Q: What are the two sequences?

A: The target is holo-[acyl-carrier-protein] synthase from Bacillota: MYKIGVDMTTVSRIEKSSEKPNFLAHVFTQRELDAFYHRDKPKFASLAANFAAKEAFSKALGTGIRAFGFNDVEILRDELGAPYFNFYGKAAEIVSLGGYSAQVSLSHEGDTAIAMVLLEKTKNIINL

The starting binder is a 112-residue nanobody: EVQLVESGGGLVQAGGSLRLSCVASGITSRLLAMAWYRQPPGNERDWVATILIRETIYADSVKGRFTVSRDNAKNTLYLQMNSLEPEDTATYYCWDQRRNIWGQGTLVTVSS

Predicted starting complex, target first:
Amino acid sequence: MYKIGVDMTTVSRIEKSSEKPNFLAHVFTQRELDAFYHRDKPKFASLAANFAAKEAFSKALGTGIRAFGFNDVEILRDELGAPYFNFYGKAAEIVSLGGYSAQVSLSHEGDTAIAMVLLEKTKNIINL
Amino acid sequence: EVQLVESGGGLVQAGGSLRLSCVASGITSRLLAMAWYRQPPGNERDWVATILIRETIYADSVKGRFTVSRDNAKNTLYLQMNSLEPEDTATYYCWDQRRNIWGQGTLVTVSS
Repeated sequence: MYKIGVDMTTVSRIEKSSEKPNFLAHVFTQRELDAFYHRDKPKFASLAANFAAKEAFSKALGTGIRAFGFNDVEILRDELGAPYFNFYGKAAEIVSLGGYSAQVSLSHEGDTAIAMVLLEKTKNIINL
Repeated sequence: EVQLVESGGGLVQAGGSLRLSCVASGITSRLLAMAWYRQPPGNERDWVATILIRETIYADSVKGRFTVSRDNAKNTLYLQMNSLEPEDTATYYCWDQRRNIWGQGTLVTVSS
């Protein structure tokens, strides 16, 4: 069975929020921050897309964002630039118990970033 | 094309031990989120353990008895099963969570 979540956020809103102490460290893993800097400045479009992906993931699960920390959900890019998830802590437990495989697609245009998450629950496939 | 092949299953008496292997082929990047699941006869597949970048997590029923490890040089995931009980009888599967790829499984039978 499949579940879908979608979320949009504004790049400028993420940039403004980053002016608050510890916002970036509370929302993004160190690996996300390390991956999305250009000349010591955060790539806010990429970070906004990652933020939207964390929200879209929580929507797809139906748990709301408070079921796990933002840093329990990490989005990186592979060698072709395609986004993928890593899970930690409570998010990893939920994904493991549920048997979920997660796919994500990101887009950004102007000041808007969007993420779509597809969850596939694979528990029933082996029974066929 | 990525393939996972489990091995090491068999018949063992209660209290015994087994070590399962899962060999990944066709992988061009490191194995990251990998898991073991098991399907008892006539039942749904149950989660056993997941190995992640920074942690390994276990189902409550196997904590302290089962250990997951990996050898990145051989692209191999291991499941060490100790203090086996008849309730551990199942087909054991490895899973690549990111790619949603399953092995074909290896049968473990624990007799009383």

Q: Where does the nanobody sit?

A: It covers target strands carrying Tyr84, Asn86 and Tyr100 to Gln103, a loop with Tyr88 and Gly89, and a helix spanning Ala92 to Leu97. Numbering is sequential along each chain, with no antibody scheme. The structures and the direction of every binding change come from computation, and no measurement confirms them. Each trial is compared with the parent, the best design so far.

Q: The first trial makes Ile53Leu and Ile57Phe in CDR2. What happens?

A: The pair is predicted to be severely damaging. In the parent, binder Ile53 only grazes target Arg31, Asn86 and Tyr88, while Ile57 rests against target Ala92 and Glu93. The variant has no reliable binding pose. A phenyl ring may be too bulky beside that helix, but the edits cannot be separated here.

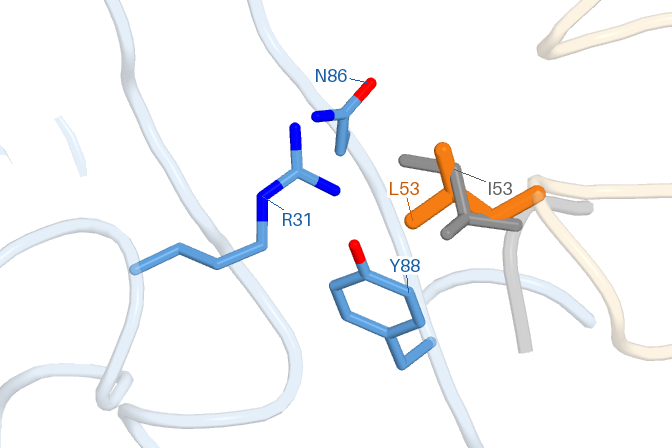
Ile53Leu overlaid on the parent's pose near target Arg31, Asn86 and Tyr88, with the old side chain gray, the new one orange and target residues blue. These views use one predicted model apiece and draw its polar contacts as dashes; the discussion ignores those that don't recur across predictions.

Q: What about Arg98Asp with Asn100Gln, in CDR3?

A: These too are predicted to be very damaging. Binder Arg98 forms a salt bridge with target Asp78 and lies against Tyr84, and binder Asn100 touches target Ser101 and hydrogen-bonds to Glu120. No dependable pose remains. Aspartate could repel Asp78, and the longer glutamine could misplace its amide.

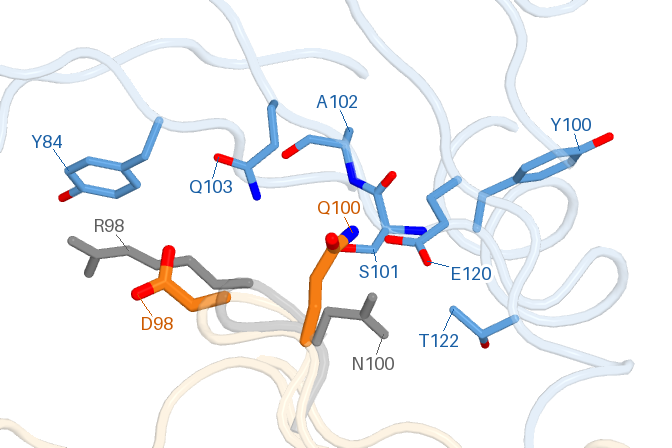
Arg98Asp and Asn100Gln overlaid on the parent's pose, near target Tyr84, Ser101, Gln103 and Glu120.

Q: And Thr50Ser in CDR2, with Asn100Asp?

A: The prediction is heavily damaging, with the binder's placement uncertain. Binder Thr50 hydrogen-bonds to target Ser96; serine keeps the hydroxyl but lacks the methyl that may orient it. Aspartate replaces a hydrogen-bond donor with a negative charge near target Glu120. Either could be responsible.

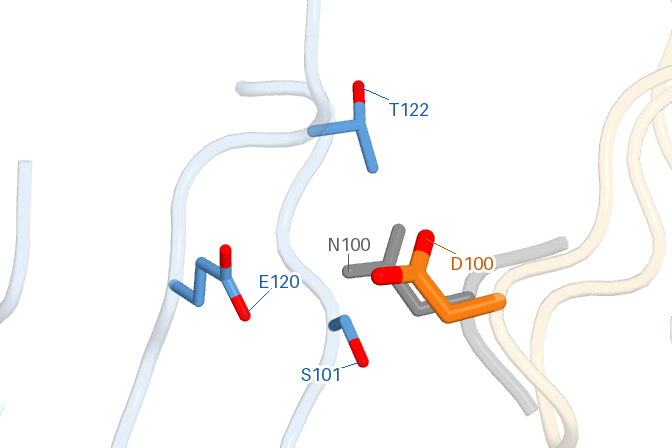
Asn100Asp near target Ser101, Glu120 and Thr122.

Q: How does Asn100Tyr fare alone?

A: It is predicted to be damaging, though less drastically. The asparagine's bond to target Glu120 gives way to a model with no trustworthy pose. This suggests that a compact, neutral donor fits here better than a large ring.

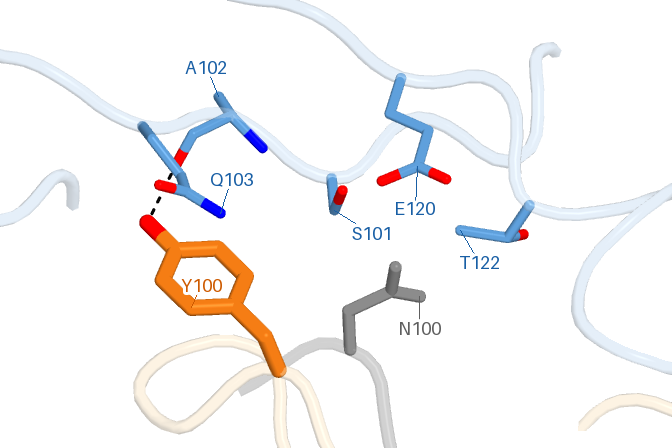
Asn100Tyr near target Ser101, Gln103, Glu120 and Thr122.

Q: What does Leu32Lys do in CDR1?

A: It is predicted to be tolerated, and the parent stays. Binder Leu32 just brushes target Tyr84 and Asn86, and lysine makes no lasting contact, so there seems little to lose. Elsewhere, binder Trp95 picks up target Thr122.

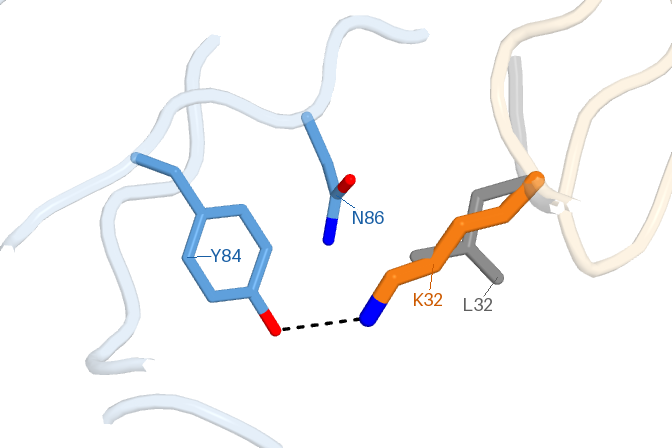
Leu32Lys beside target Tyr84 and Asn86.

Q: And Leu52Gly, in CDR2?

A: This is predicted to be strongly advantageous, and it becomes the parent. Binder Leu52 hardly reaches target Phe87 and Ala92, glycine has no steady contact, and binder Gln97 loses its packing against target Val95. The contacts do not explain the gain. Removing the side chain may relieve crowding or let the loop bend more easily.

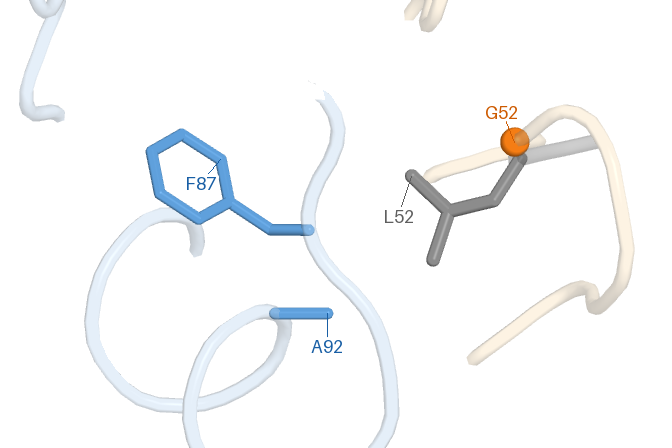
Leu52Gly near target Phe87 and Ala92.

Q: With Gly52 in place, what comes of Arg54Leu in CDR2 and Arg98His?

A: Together they are predicted to be advantageous, and both carry forward. Binder Leu54 lies against target Tyr88 as arginine did. Binder His98 gives up the salt bridge to target Asp78 and the contact with Tyr84, while its backbone keeps a hydrogen bond to Gln103 and adds one to Ser101. Backbone pairing may matter more than the charge, though neither edit can take sole credit.

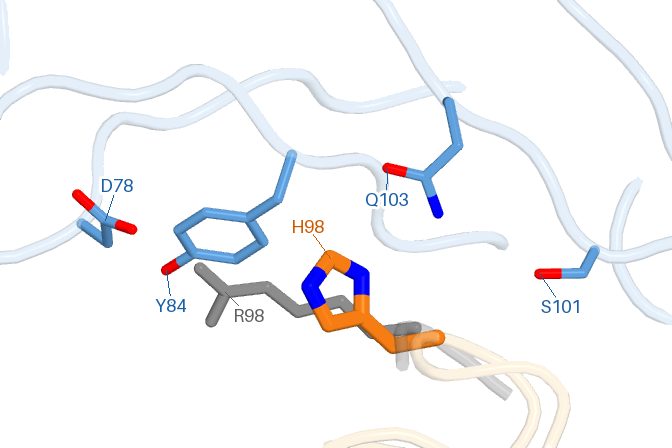
Arg98His with target Asp78, Tyr84, Ser101 and Gln103.

Q: What if Ala33Met in CDR1 accompanies the reversal His98Arg?

A: The combination is predicted to be tolerated, so neither is kept. Binder Met33 reaches target Asn86 and Phe87, where alanine made no steady contact, and Arg98 recovers target Asp78 and Tyr84. Binder Ile53, Leu54 and Gln97 also gain contacts. A fuller interface is not automatically a better one, and the edits may offset each other.

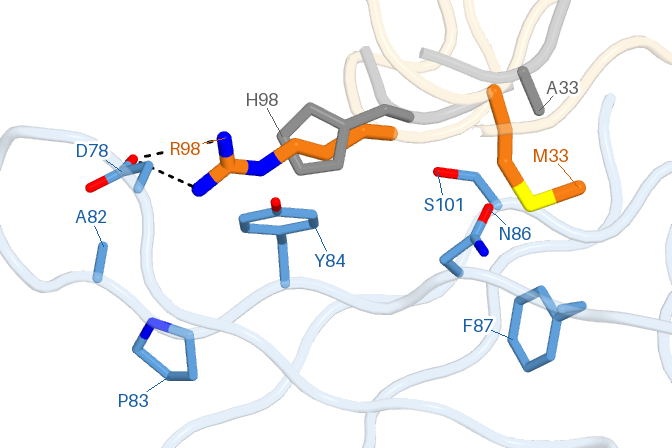
His98Arg and Ala33Met with target Asp78, Tyr84, Asn86 and Phe87.

Q: How about Thr50Val?

A: It is predicted to be severely damaging, with no convincing pose. Valine has nearly threonine's shape but lacks its hydroxyl, which points to the hydrogen bond with target Ser96 as important.

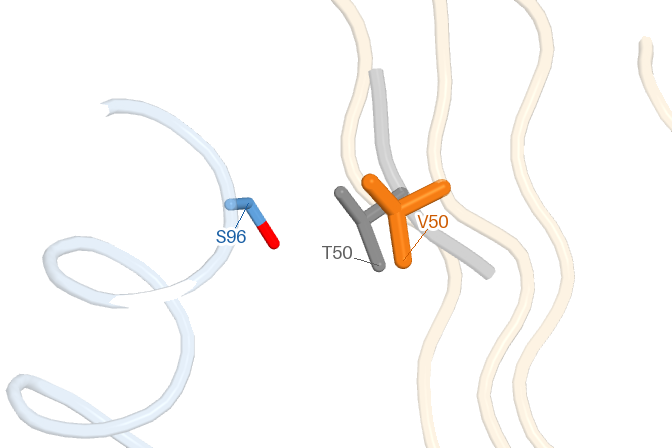
Thr50Val beside target Ser96.

Q: What follows from Ile53Leu with Leu54Arg?

A: They are predicted to be tolerated and are not adopted. Binder Leu53 settles against target Asn86, where isoleucine was only in light touch. Binder Arg54 retains target Tyr88 but brings positive charge near target Arg31. Since Leu53 is acceptable here, Ile57Phe looks the likelier culprit in the first trial, although the parent differs.

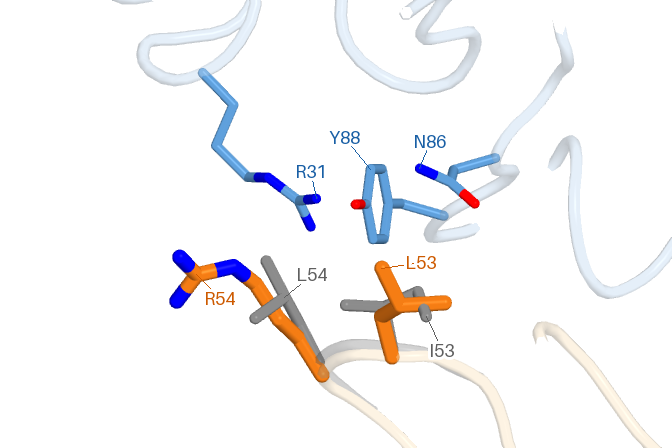
Ile53Leu and Leu54Arg with target Arg31, Asn86 and Tyr88.

Q: And Leu54Arg with Glu55Lys, also in CDR2?

A: That pairing is predicted to be highly damaging. Binder Arg54 still meets target Tyr88, but Lys55 loses the glutamate's packing on that ring and its hydrogen bond to the target Gly89 backbone. Lysine cannot accept such a bond. Arg54 was tolerated alongside Leu53, so suspicion falls mainly on Lys55.

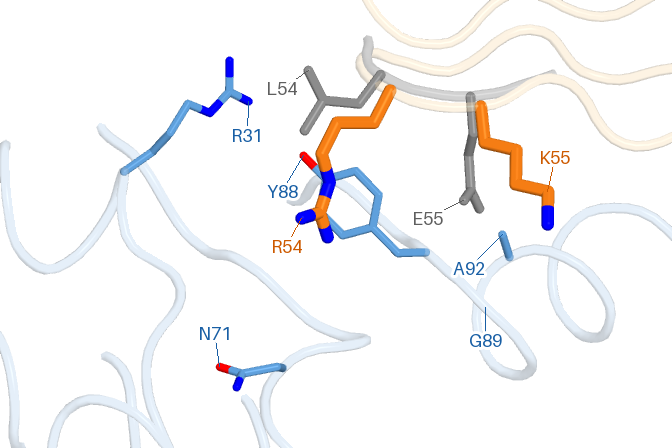
Glu55Lys and Leu54Arg near target Arg31, Tyr88 and Gly89.

Q: What happens when Leu32Lys and Ala33Met come together?

A: They are predicted to be advantageous, giving a new parent. Binder Lys32 rests on target Tyr84, as Leu32 does by this stage, and Met33 fills space against target Asn86 and Phe87. The binder's Ile53 backbone bonds to target Asn86, its Leu54 reaches target Arg31, and its Gln97 bonds to the target Tyr100 backbone. Those gains also appeared with Met33 earlier, suggesting that its flexible, nonpolar chain helps seat the loops, but it is never tested alone.

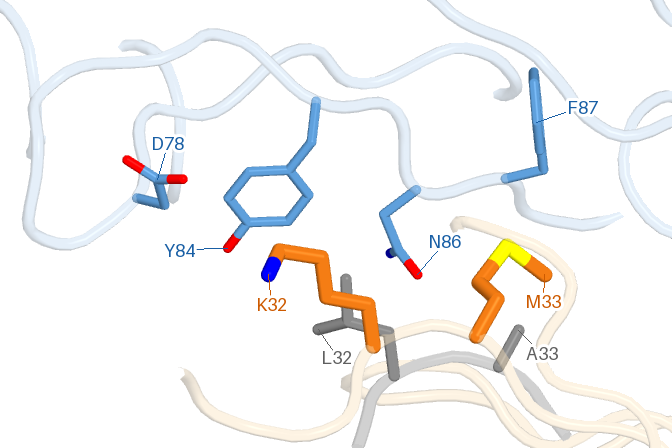
Leu32Lys and Ala33Met with target Tyr84, Asn86 and Phe87.

Q: What does Trp95Phe do in CDR3?

A: The smaller ring is predicted to be tolerated, and the parent keeps tryptophan. Binder Trp95 spans target Gly99, Tyr100, Ser101 and Thr122, whereas phenylalanine holds only Tyr100. Neighbors may compensate: binder Gln97, His98 and Asn100 gain target Val95, Tyr84 and Thr122 respectively, though Gln97 loses its backbone bond to target Ser101.

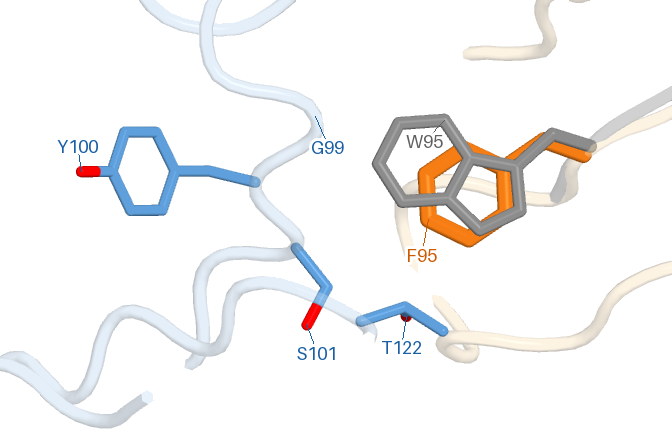
Trp95Phe with target Gly99, Tyr100, Ser101 and Thr122.

Q: How do Leu54Arg and Glu55Lys fare on this parent?

A: Again they are predicted to be very damaging. Binder Leu54 packs against target Arg31 and Tyr88, while arginine loses that packing and sits near Arg31's like charge. Binder Lys55 lets go of target Tyr88 and Gly89, and framework Arg45 of the binder loses target Ile125. Added positive charge seems a poor match for this patch.

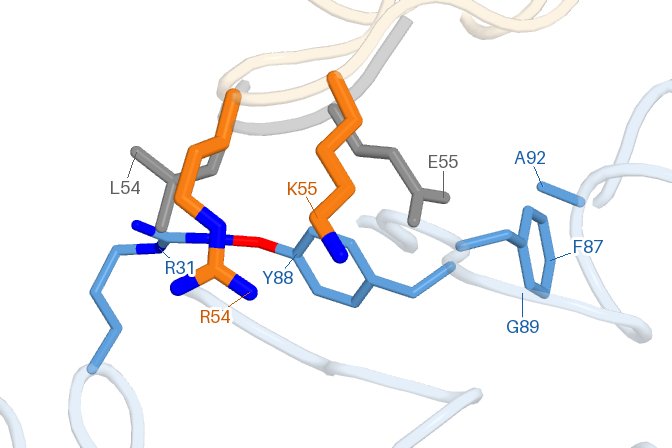
Leu54Arg and Glu55Lys near target Arg31, Tyr88 and Gly89.

Q: And Leu54Phe?

A: It is predicted to be damaging. The ring touches target Arg31 and Tyr88 just as leucine does, while binder Ile53 loses target Arg31 and gains Tyr84. The extra bulk may shift the loop, but the contacts offer no clear explanation.

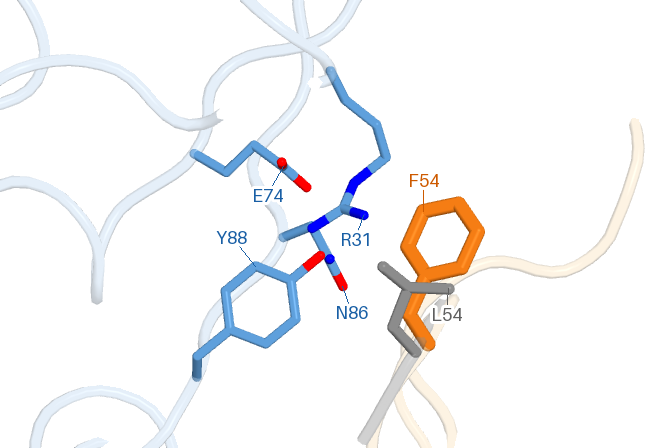
Leu54Phe with target Arg31, Asn86 and Tyr88.

Q: What about Thr50Glu?

A: The change is predicted to be severely damaging. Threonine's hydrogen bond to target Ser96 gives way to an unresolved pose. Glutamate is longer and charged and, like valine, has no hydroxyl to offer.

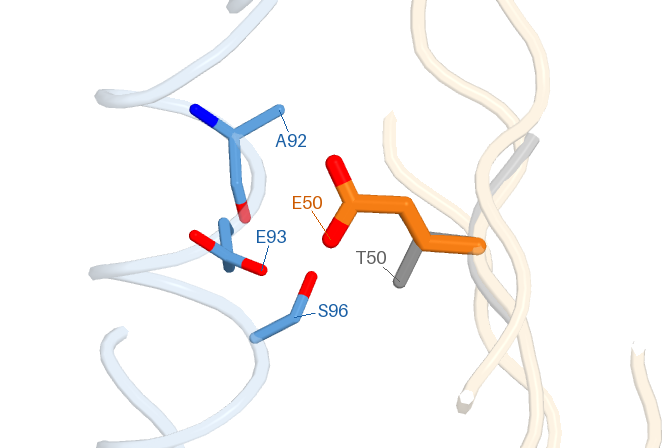
Thr50Glu overlaid on the parent's pose, near target Ala92, Glu93 and Ser96.

Q: Which design is best overall?

A: The one carrying Leu32Lys, Ala33Met, Leu52Gly, Arg54Leu and Arg98His. It has a confidently modeled interface and is predicted to bind far better than the start. Its sequence is: EVQLVESGGGLVQAGGSLRLSCVASGITSRLKMMAWYRQPPGNERDWVATIGILETIYADSVKGRFTVSRDNAKNTLYLQMNSLEPEDTATYYCWDQHRNIWGQGTLVTVSS

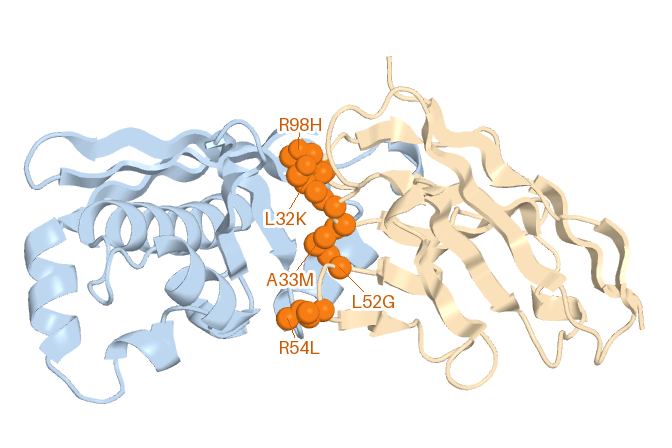
The final complex, with the target pale blue, the binder pale orange and the side chains that differ from the start as orange spheres.

Q: What does this target want from a binder?

A: The predictions favor precise polar partners: binder Thr50 for target Ser96, Glu55 for the target Gly89 backbone, and Asn100 for target Glu120. They also favor CDR3 backbone pairing with target Ser101 and Gln103, with no need for a salt bridge to Asp78.

For packing, they favor an aromatic at binder position 95 against target Tyr100, Leu54 against target Arg31 and Tyr88, and Ile57 on the target helix. Methionine at binder position 33, together with Lys32, suits the target's Tyr84 to Phe87 stretch, and glycine at binder position 52 gives the largest predicted gain. The binder's framework residues Tyr37, Arg45, Trp47 and Trp102, never varied, cover target Ser96, Leu97, Thr122, Asn124 and Ile125.

The predictions argue against replacing binder Thr50 or Asn100, against paired positive charges at binder positions 54 and 55, and against phenylalanine at 54 and probably at 57.